# Covering a helix, a strand edge and a loop on UPF0254 protein Mhun_0230

## The target surface

The binder, a 79-residue helical minibinder, covers a patch on UPF0254 protein Mhun_0230 where one face of a helix lies beside a strand edge and a proline-containing loop. The target comes from *Methanospirillum hungatei*, a methane-producing archaeon. All structures and effects described here are computed from models and interface scores; none has been measured in an experiment.

Target sequence: MVIRVALAECFTHGLISREIHAFSMGYPLTYHWSTDPEDFPISVIAGLFIPTLSGIRTILHFEPLPPAEVINDIKIYNQDQDLLMAFLMAQAVKNLTCADIGIGTCAGVGKGGIALVYEKGSEVITSEHYADLRFSSACEIMSRQKSGVVMCLRHFESILNTKFKNCQKIIPSN

Starting binder sequence: SEKEILKGRYEAVKEFLSENPELISKSMIDIIGKYIKYLAKDRPELYEKYDKAIKKLDDPSEQAQLYMELADELIEINS

Backbone model:
């Protein structure tokens, strides 16, 4: 049984998509997985990098939340808007692809929003690093991005182990 | 259309809060309220009754719950 994953990434720039795909193929990149790809056969249906309002409308087919500010068609949201936008993006990409897990990310001002949506639930989290897309240095923005990727992958592993592995096959990860 | 946008946002917030109730925000209450206002455009007295009750609450989760109960009622009436 193959777990189908679809992603709509903004501030994480498609990096989560690449990490999951490489893991599924047996050549993990930079993230140190605690799970074995043989225990969780995964197919990345689509890993989309969608940084703009027009990309959300045309690709994900929903009207994004009205942002407080727009710079070059890039939306700037606050923390609570980023959480909801990440959820909307995850839900949209999951529904469009009929995936088992949809992942969405969005960050303007704050720690960003990361959502993982599946049939029986969802998880909505933040990175562990604050940045302001308008005013923070490239270093601070990239630190938030890296934190978001790591946090998303940690929670993705938890979802695999608790929702997709279950009672049928309980094998301790190394 | 305006109806489809408002309904879509409402349904997404409803699902979001059913699974993440602790993450409720003012932006979500606003989304809910806009859909309610749209649904209640022909029933202003019903909207005013719920709005009055909701304004007495301090807890956003209780506000959202009352709004969602009103939405369910308005959908049934409008069907």
């Amino acid at each position: 049984m193959v777990i189908r994953v679809a992603l709509a990434e903004c501030f994480t720039h498609g990096l989560i998509s690449r990490e999951i795909h490489a893991f599924s193929m047996g050549y993990p990149l930079t993230y140190h997985w605690s799970t074995d790809p043989e225990d969780f056969p995964i197919s990345v249906i689509a890993g989309l990098f969608i940084p703009t309002l027009s990309g959300i409308r045309t690709i994900l087919h929903f009207e994004p939340l009205p942002p407080a500010e727009v710079i070059n068609d890039i939306k700037i949201y606050n923390q609570d808007q980023d959480l909801l936008m990440a959820f909307l993006m995850a839900q949209a990409v999951k529904n469009l692809t009929c995936a088992d897990i949809g992942i969405g990310t969005c960050a303007g001002v704050g720690k960003g929003g990361i959502a993982l949506v599946y049939e029986k639930g969802s998880e909505v989290i933040t990175s562990e690093h604050y940045a302001d897309l308008r005013f923070s240095s490239a270093c601070e923005i990239m630190s938030r991005q890296k934190s978001g990727v790591v946090m998303c992958l940690r929670h993705f592993e938890s979802i695999l182990n608790t929702k997709f592995k279950n009672c049928q096959k309980i094998i301790p990860s190394n | 259309s305006e109806k489809e946008i408002l309904k879509g946002r409402y349904e997404a917030v409803k699902e979001f809060l059913s699974e993440n109730p602790e993450l409720i925000s003012k932006s979500m209450i606003d989304i809910i309220g806009k859909y309610i206002k749209y649904l209640a455009k022909d029933r202003p007295e019903l909207y005013e009754k719920y709005d009055k009750a909701i304004k007495k609450l301090d807890d956003p989760s209780e506000q959202a719950q009352l709004y969602m109960e009103l939405a369910d009622e308005l959908i049934e009436i409008n069907s």

The target's helix contributes Asp80, Leu83, Leu84, Phe87, Leu88 and Gln91, a greasy stripe with polar residues at its margins. Beside it, the strands and their turn offer Tyr118, Gly121, Ser122, Glu123 and Val124. The loop from His61 to Pro66 closes the other side, with acidic Glu63 among hydrophobic neighbors.

In the starting model, the binder's first helix lies over this patch. Its Phe16 sits against the target's Leu84, Phe87 and Val124, while Arg9 reaches the target's loop. The binder's connecting loop, with Asn20 and Leu23, meets the strand edge, and its second helix begins near the target's Asp80. Each design below is compared with the parent sequence, meaning the best design so far.

## The first helix, the loop and the second helix

The first design combines Glu15Asp, in helix 1, with Leu23Ile, in the loop. If Glu15Asp + Leu23Ile is introduced into the binder, predicted binding to the target will weaken. In the parent sequence, Glu15 packs against the target's Phe87 and hydrogen-bonds to its Gln91, and Leu23 rests on the target's Val124. The model finds no reliable placement for the double variant, so its contacts cannot show which substitution is responsible. The parent sequence stays as it was.

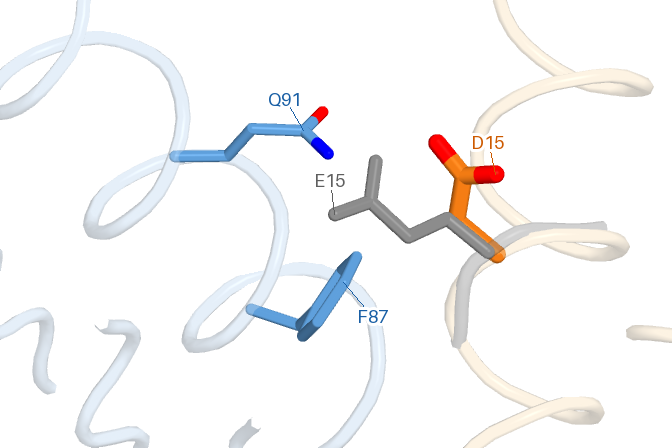
Close-up of Glu15Asp in the binder (old side chain gray, new one orange) with the target's Phe87 and Gln91 in blue. These views use one predicted model apiece and draw its polar contacts as dashes; the text follows the consensus of the predictions, so the two can differ.

The next design carries Ile31Tyr, in helix 2. With Ile31Tyr, the predicted hold of the binder on the target is essentially unchanged. Ile31 makes only marginal contact with the target's Leu65 and Leu84; Tyr31 lies against both and also meets Pro66. The binder's Arg9 gains contact with Leu65 and Pro66 as well. This larger contact brings no predicted gain, and the contacts do not explain why. The substitution is not carried forward.

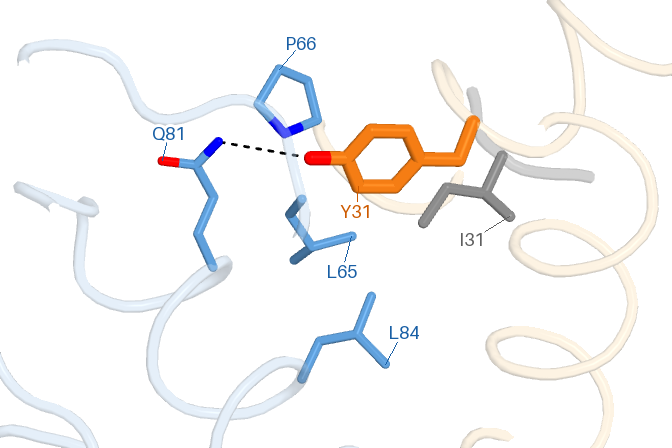
Close-up of Ile31Tyr in the binder with the target's Leu65, Pro66, Gln81 and Leu84.

Glu15Asp is then tested alone. According to the prediction, Glu15Asp makes the binder no better or worse at holding the target. Asp15 keeps both the packing on the target's Phe87 and the hydrogen bond to Gln91. The shorter acid therefore appears to be tolerated here, which points to Leu23Ile, or to the pairing, as the likelier source of the first design's loss. The parent sequence again stays in place.

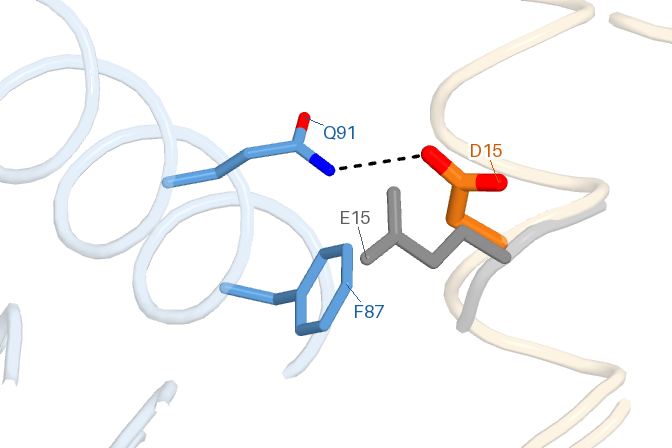
Close-up of Glu15Asp in the binder with the target's Phe87 and Gln91.

## The strand edge and the face of helix 1

Asn20Glu changes the first loop residue after helix 1. Per the model, Asn20Glu probably lowers affinity for the target. Asn20 hydrogen-bonds to the target's Ser122 and packs on Val124, but with Glu20 the model gives no dependable placement. A likely contributor is charge: the new acid is introduced near the target's own Glu123. The parent sequence keeps Asn20.

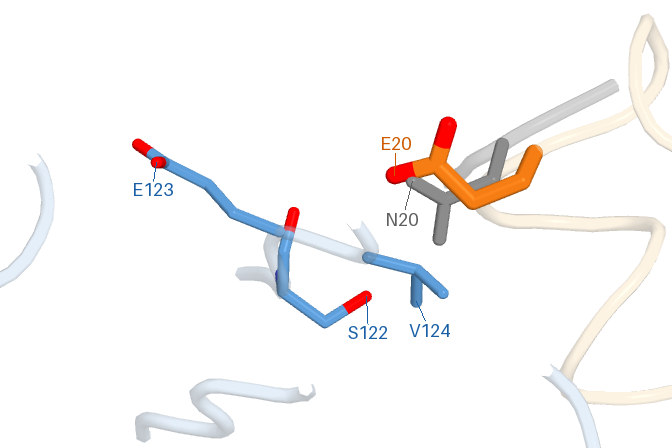
Close-up of Asn20Glu in the binder with the target's Ser122, Glu123 and Val124.

Arg9Lys exchanges one basic side chain for another in helix 1. If Arg9Lys is introduced into the binder, predicted binding to the target will weaken. Arg9 hydrogen-bonds to the backbone of the target's Pro64, whereas the lysine variant has no trustworthy pose from which to read a replacement contact. Since lysine is also positively charged, charge alone does not seem to be enough in this setting. The parent sequence retains Arg9.

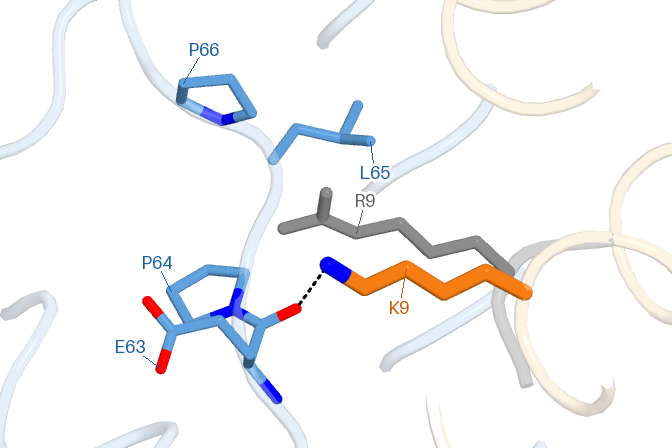
Close-up of Arg9Lys in the binder with the target's Glu63, Pro64, Leu65 and Pro66.

Phe16Tyr adds a single hydroxyl to the aromatic residue at the center of helix 1's contact face. With Phe16Tyr, the predicted hold of the binder on the target loosens. Phe16 packs on the target's Leu84, Phe87 and Val124, an entirely hydrophobic set of neighbors. The likely difficulty is placing a polar hydroxyl among them, although the variant's uncertain pose leaves this unconfirmed. Phe16 remains in the parent sequence.

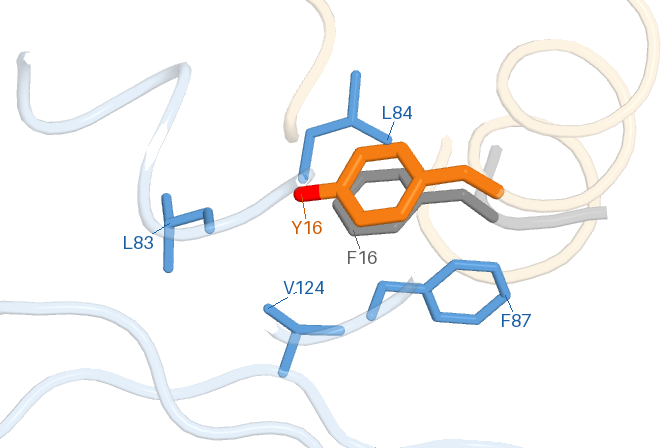
Close-up of Phe16Tyr in the binder with the target's Leu83, Leu84, Phe87 and Val124.

Asn20Phe returns to the loop position facing the strand edge. According to the prediction, Asn20Phe makes the binder better at holding the target. The hydrogen bond from Asn20 to the target's Ser122 disappears, but Phe20 packs on Phe87, Ser122, Glu123 and Val124. The wider hydrophobic contact with Phe87 and Val124 probably outweighs the lost polar one. The binder's Arg9 also gains a salt bridge with the target's Glu63. Asn20Phe is carried into the parent sequence.

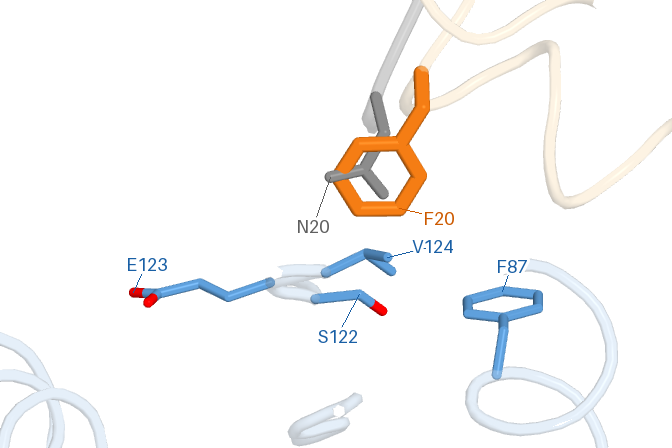
Close-up of Asn20Phe in the binder with the target's Phe87, Ser122, Glu123 and Val124.

## Both helices against the target's helix

The next design joins Glu15Arg, in helix 1, with Ile31Leu, in helix 2. Per the model, Glu15Arg + Ile31Leu probably boosts affinity for the target, and by a large margin. Arg15 retains the contacts that Glu15 makes with the target's Phe87 and Gln91, and its side chain adds hydrogen bonds to the backbone of Tyr118 and Gly121. Leu31 packs on Leu65, Asp80, Gln81 and Leu84, where Ile31 has only marginal contact.

The binder also shifts: Ile5 moves from the target's Glu63 to His61, and Arg9 exchanges its bonds to Glu63 and Pro64 for contacts with His61 and Phe62. Arginine's longer reach plausibly helps, but the two substitutions arrive together and their shares cannot be separated. Both join the parent sequence.

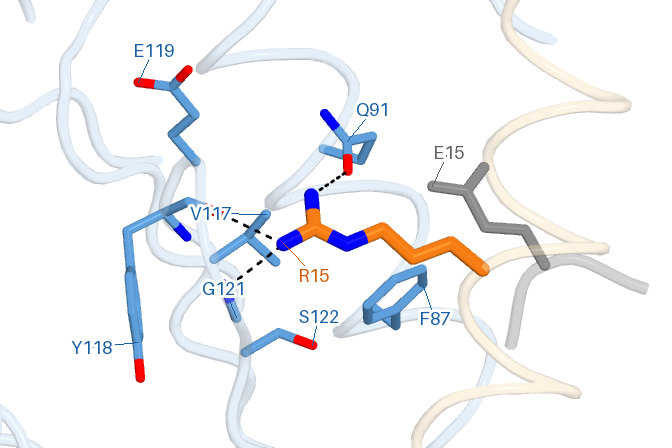
Close-up of Glu15Arg in the binder with the target's Phe87, Gln91, Val117, Tyr118, Glu119, Gly121 and Ser122.

Leu31Phe then puts an aromatic ring at the helix 2 position. If Leu31Phe is introduced into the binder, predicted binding to the target will weaken. Phe31 keeps the target's Gln81 and picks up Asn78, but loses Leu65, Asp80 and Leu84. The binder's Ser25 gains a hydrogen bond to Asp80, evidently without making up the difference. The larger, flat ring probably fits this spot less well than leucine. Leu31 stays.

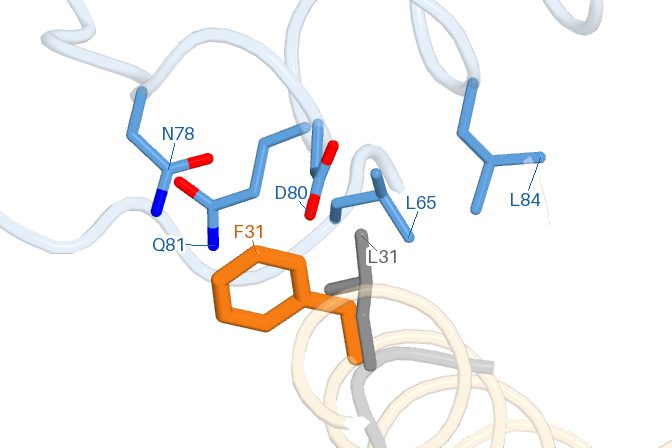
Close-up of Leu31Phe in the binder with the target's Leu65, Asn78, Asp80, Gln81 and Leu84.

## The loop and the start of helix 2

Leu23Ile now appears by itself. With Leu23Ile, the predicted hold of the binder on the target loosens greatly. Leu23 packs on the target's Leu83 and Val124; Ile23 only grazes Leu83. The binder shifts too, with Ile5 and Arg9 returning to the target's Glu63 and Pro64 and leaving His61 and Phe62. Both side chains are hydrophobic and equal in size, so the difference probably lies in the branched shape of isoleucine. Leu23 is kept.

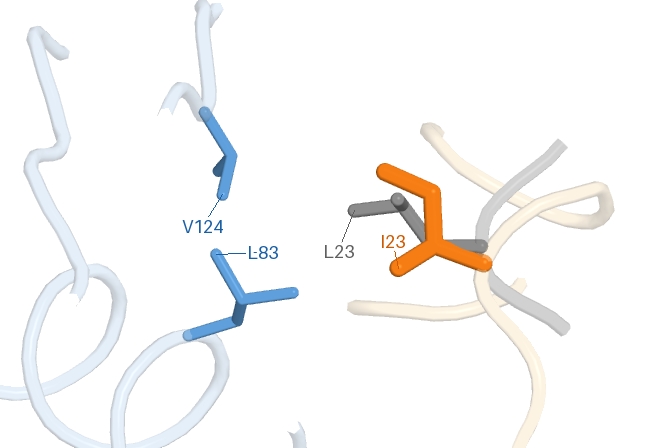
Close-up of Leu23Ile in the binder with the target's Leu83 and Val124.

Ser25His alters the end of the loop. According to the prediction, Ser25His makes the binder much worse at holding the target. Ser25 has only slight contact with the target's Asp80, while His25 packs on it and hydrogen-bonds to it. Yet the binder shifts, again giving up His61 and Phe62 for Glu63 and Pro64. The bulk of histidine may force this move, so a stronger local contact need not mean a better interface. Ser25 remains.

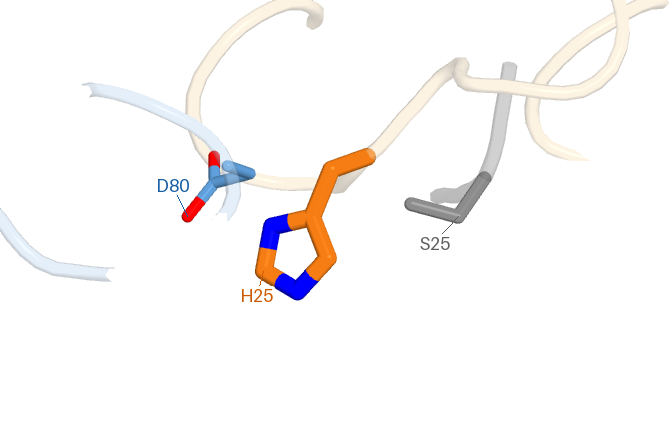
Close-up of Ser25His in the binder with the target's Asp80.

The next design pairs Phe16Ser, in helix 1, with Ser27Ala, in helix 2. Per the model, Phe16Ser + Ser27Ala probably lowers affinity for the target by a large margin. Phe16 packs on the target's Leu84 and Phe87, and Ser27 hydrogen-bonds to Asp80. Serine is too small and polar to replace the phenylalanine's hydrophobic contact, and alanine's side chain cannot hydrogen-bond. Both losses plausibly matter, but the variant lacks a reliable pose and the design does not separate them. Neither substitution is kept.

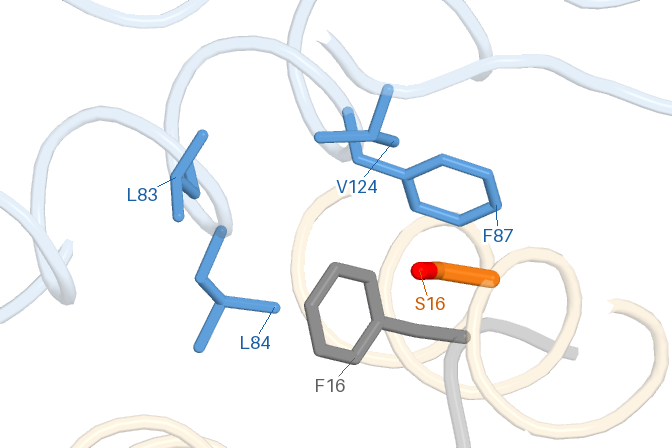
Close-up of Phe16Ser in the binder, laid onto the earlier design's pose, with the target's Leu83, Leu84, Phe87 and Val124.

## Helix 2 against the target's loop

Tyr38Leu lies farther along helix 2. If Tyr38Leu is introduced into the binder, predicted binding to the target will improve. Tyr38 packs on the target's Glu63; Leu38 keeps that contact and adds Pro66. A compact aliphatic side chain probably suits the proline better than the polar-tipped tyrosine. Tyr38Leu becomes part of the parent sequence.

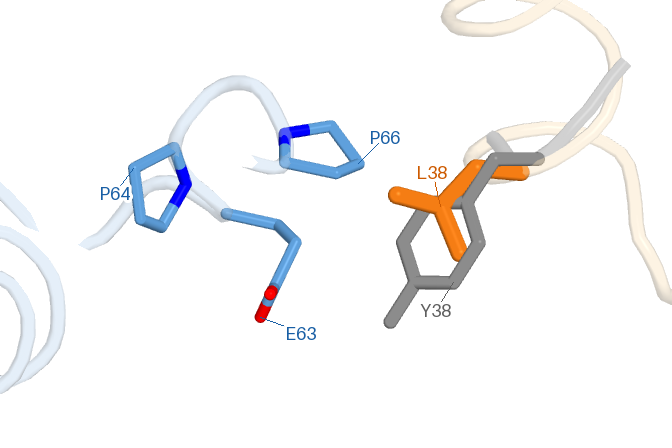
Close-up of Tyr38Leu in the binder with the target's Glu63, Pro64 and Pro66.

Tyr35Trp enlarges a nearby aromatic residue. With Tyr35Trp, the predicted hold of the binder on the target loosens. Tyr35 hydrogen-bonds to the backbone of the target's Glu63 and packs on Glu63, Leu65 and Leu88. Trp35 preserves the hydrogen bond and gains Phe62, but no longer packs on Glu63. The binder's Leu38 also loses Pro66, while Met28 gains Leu84. Tryptophan's extra bulk probably disturbs the neighboring fit. Tyr35 stays.

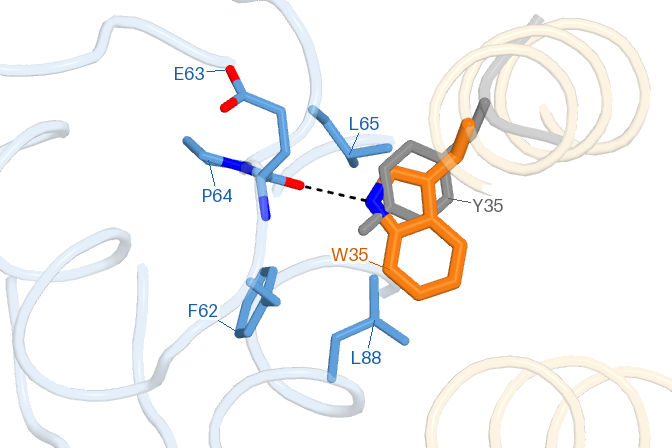
Close-up of Tyr35Trp in the binder with the target's Phe62, Glu63, Pro64, Leu65 and Leu88.

## From the first helix back to the loop

Arg9Leu and Leu31Lys come next as a pair, one in each helix. According to the prediction, Arg9Leu + Leu31Lys makes the binder no better or worse at holding the target. Leu9 packs on the target's Phe62 just as Arg9 does, whereas Lys31 keeps only Gln81 of the four residues that Leu31 touches. The loss at position 31 may be harmless, or Arg9Leu may offset it; the pair cannot tell. The parent sequence is unchanged.

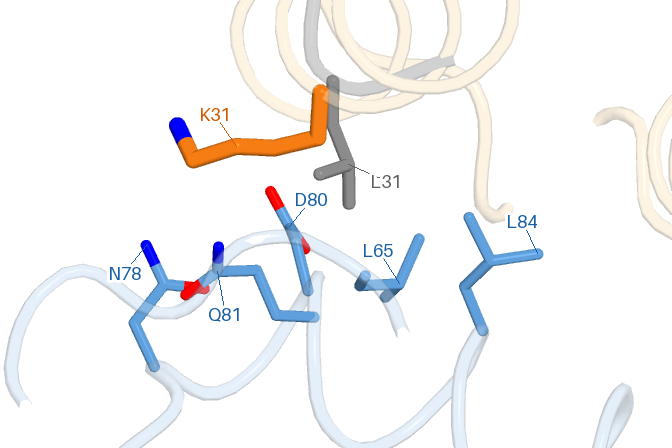
Close-up of Leu31Lys in the binder with the target's Leu65, Asn78, Asp80, Gln81 and Leu84.

Another pair joins Leu23Gln, in the loop, to Leu38Trp, in helix 2. Per the model, Leu23Gln + Leu38Trp probably lowers affinity for the target by a large margin. Gln23 has only faint contact with the target's Leu83 and Val124, and Trp38 finds no lasting partner where Leu38 packs on Glu63 and Pro66. The binder shifts back toward Glu63 and Pro64, losing its contacts with His61, Phe62 and Gln91. Polar glutamine is a poor match for the target's hydrophobic pair, but the blame may be shared. Both leucines stay.

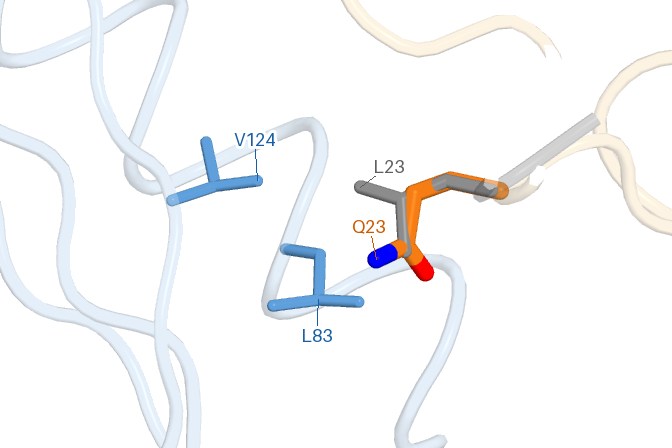
Close-up of Leu23Gln in the binder with the target's Leu83 and Val124.

Phe20Asp replaces the loop's aromatic residue with an acid. If Phe20Asp is introduced into the binder, predicted binding to the target will weaken greatly. Phe20 packs on the target's Phe87, Ser122, Glu123 and Val124, but the aspartate variant yields no dependable pose. The substitution removes a hydrophobic side chain and puts negative charge near Glu123, a likely double penalty. Phe20 is retained.

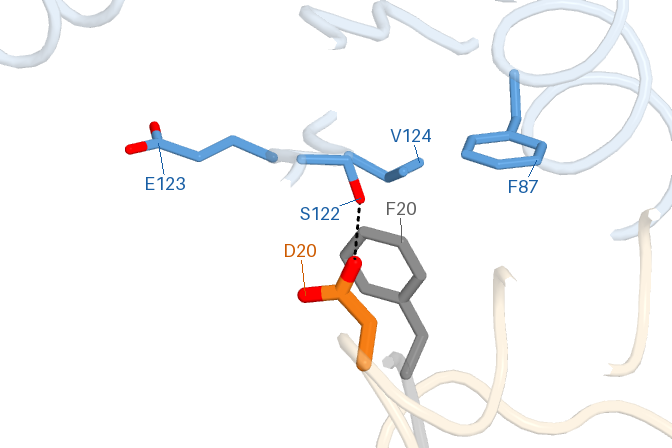
Close-up of Phe20Asp in the binder with the target's Phe87, Ser122, Glu123 and Val124.

The best design overall therefore carries Glu15Arg, Asn20Phe, Ile31Leu and Tyr38Leu, and its binding is predicted to be far better than that of the starting design.

Final binder sequence: SEKEILKGRYEAVKRFLSEFPELISKSMIDLIGKYIKLLAKDRPELYEKYDKAIKKLDDPSEQAQLYMELADELIEINS

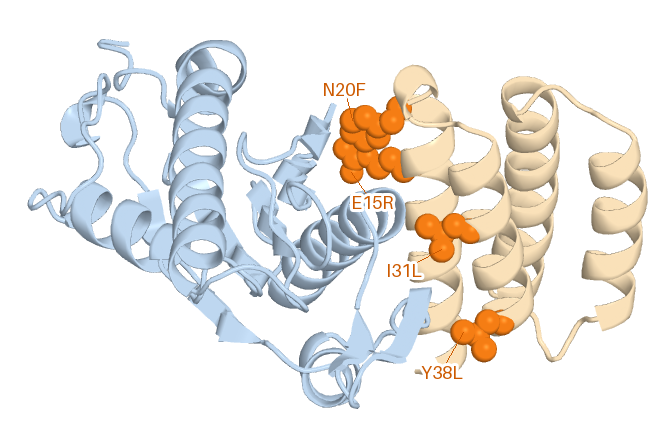
The whole final complex, with the target in pale blue, the binder in pale orange and the side chains that differ from the start as orange spheres.

## What this target wants from a binder

The predictions favor a hydrophobic core built from the binder's Phe16, Phe20 and Leu23, set against the target's Leu83, Leu84, Phe87 and Val124. At position 16, they favor phenylalanine over tyrosine, and the serine variant, tested only alongside Ser27Ala, also fares badly. At position 20, an aromatic side chain is favored and acids are disfavored, in keeping with the nearby Glu123. Position 23 appears to need leucine itself: isoleucine alone is costly, and glutamine fares poorly in a pair.

Around that core, position 15 accepts either acid in the starting context. Arginine, with its added bonds to the strand backbone, belongs to a much better design, though Ile31Leu shares the credit. Position 31 is less clear: leucine is preferred to phenylalanine, but tyrosine is neutral in the starting context and lysine is neutral when paired with Arg9Leu. Position 9 also depends on context, since lysine is unfavorable early on, while leucine is tolerated later within that same pair.

Against the target's loop, the predictions favor leucine at position 38, near Glu63 and Pro66, and tyrosine rather than tryptophan at position 35. Near Asp80, they favor a small serine over histidine at position 25; Ser27 offers a hydrogen bond whose separate value is untested. The main things to avoid are acids beside Glu123, polar groups facing the hydrophobic stripe, and bulky replacements that gain one contact while disturbing the rest of the interface.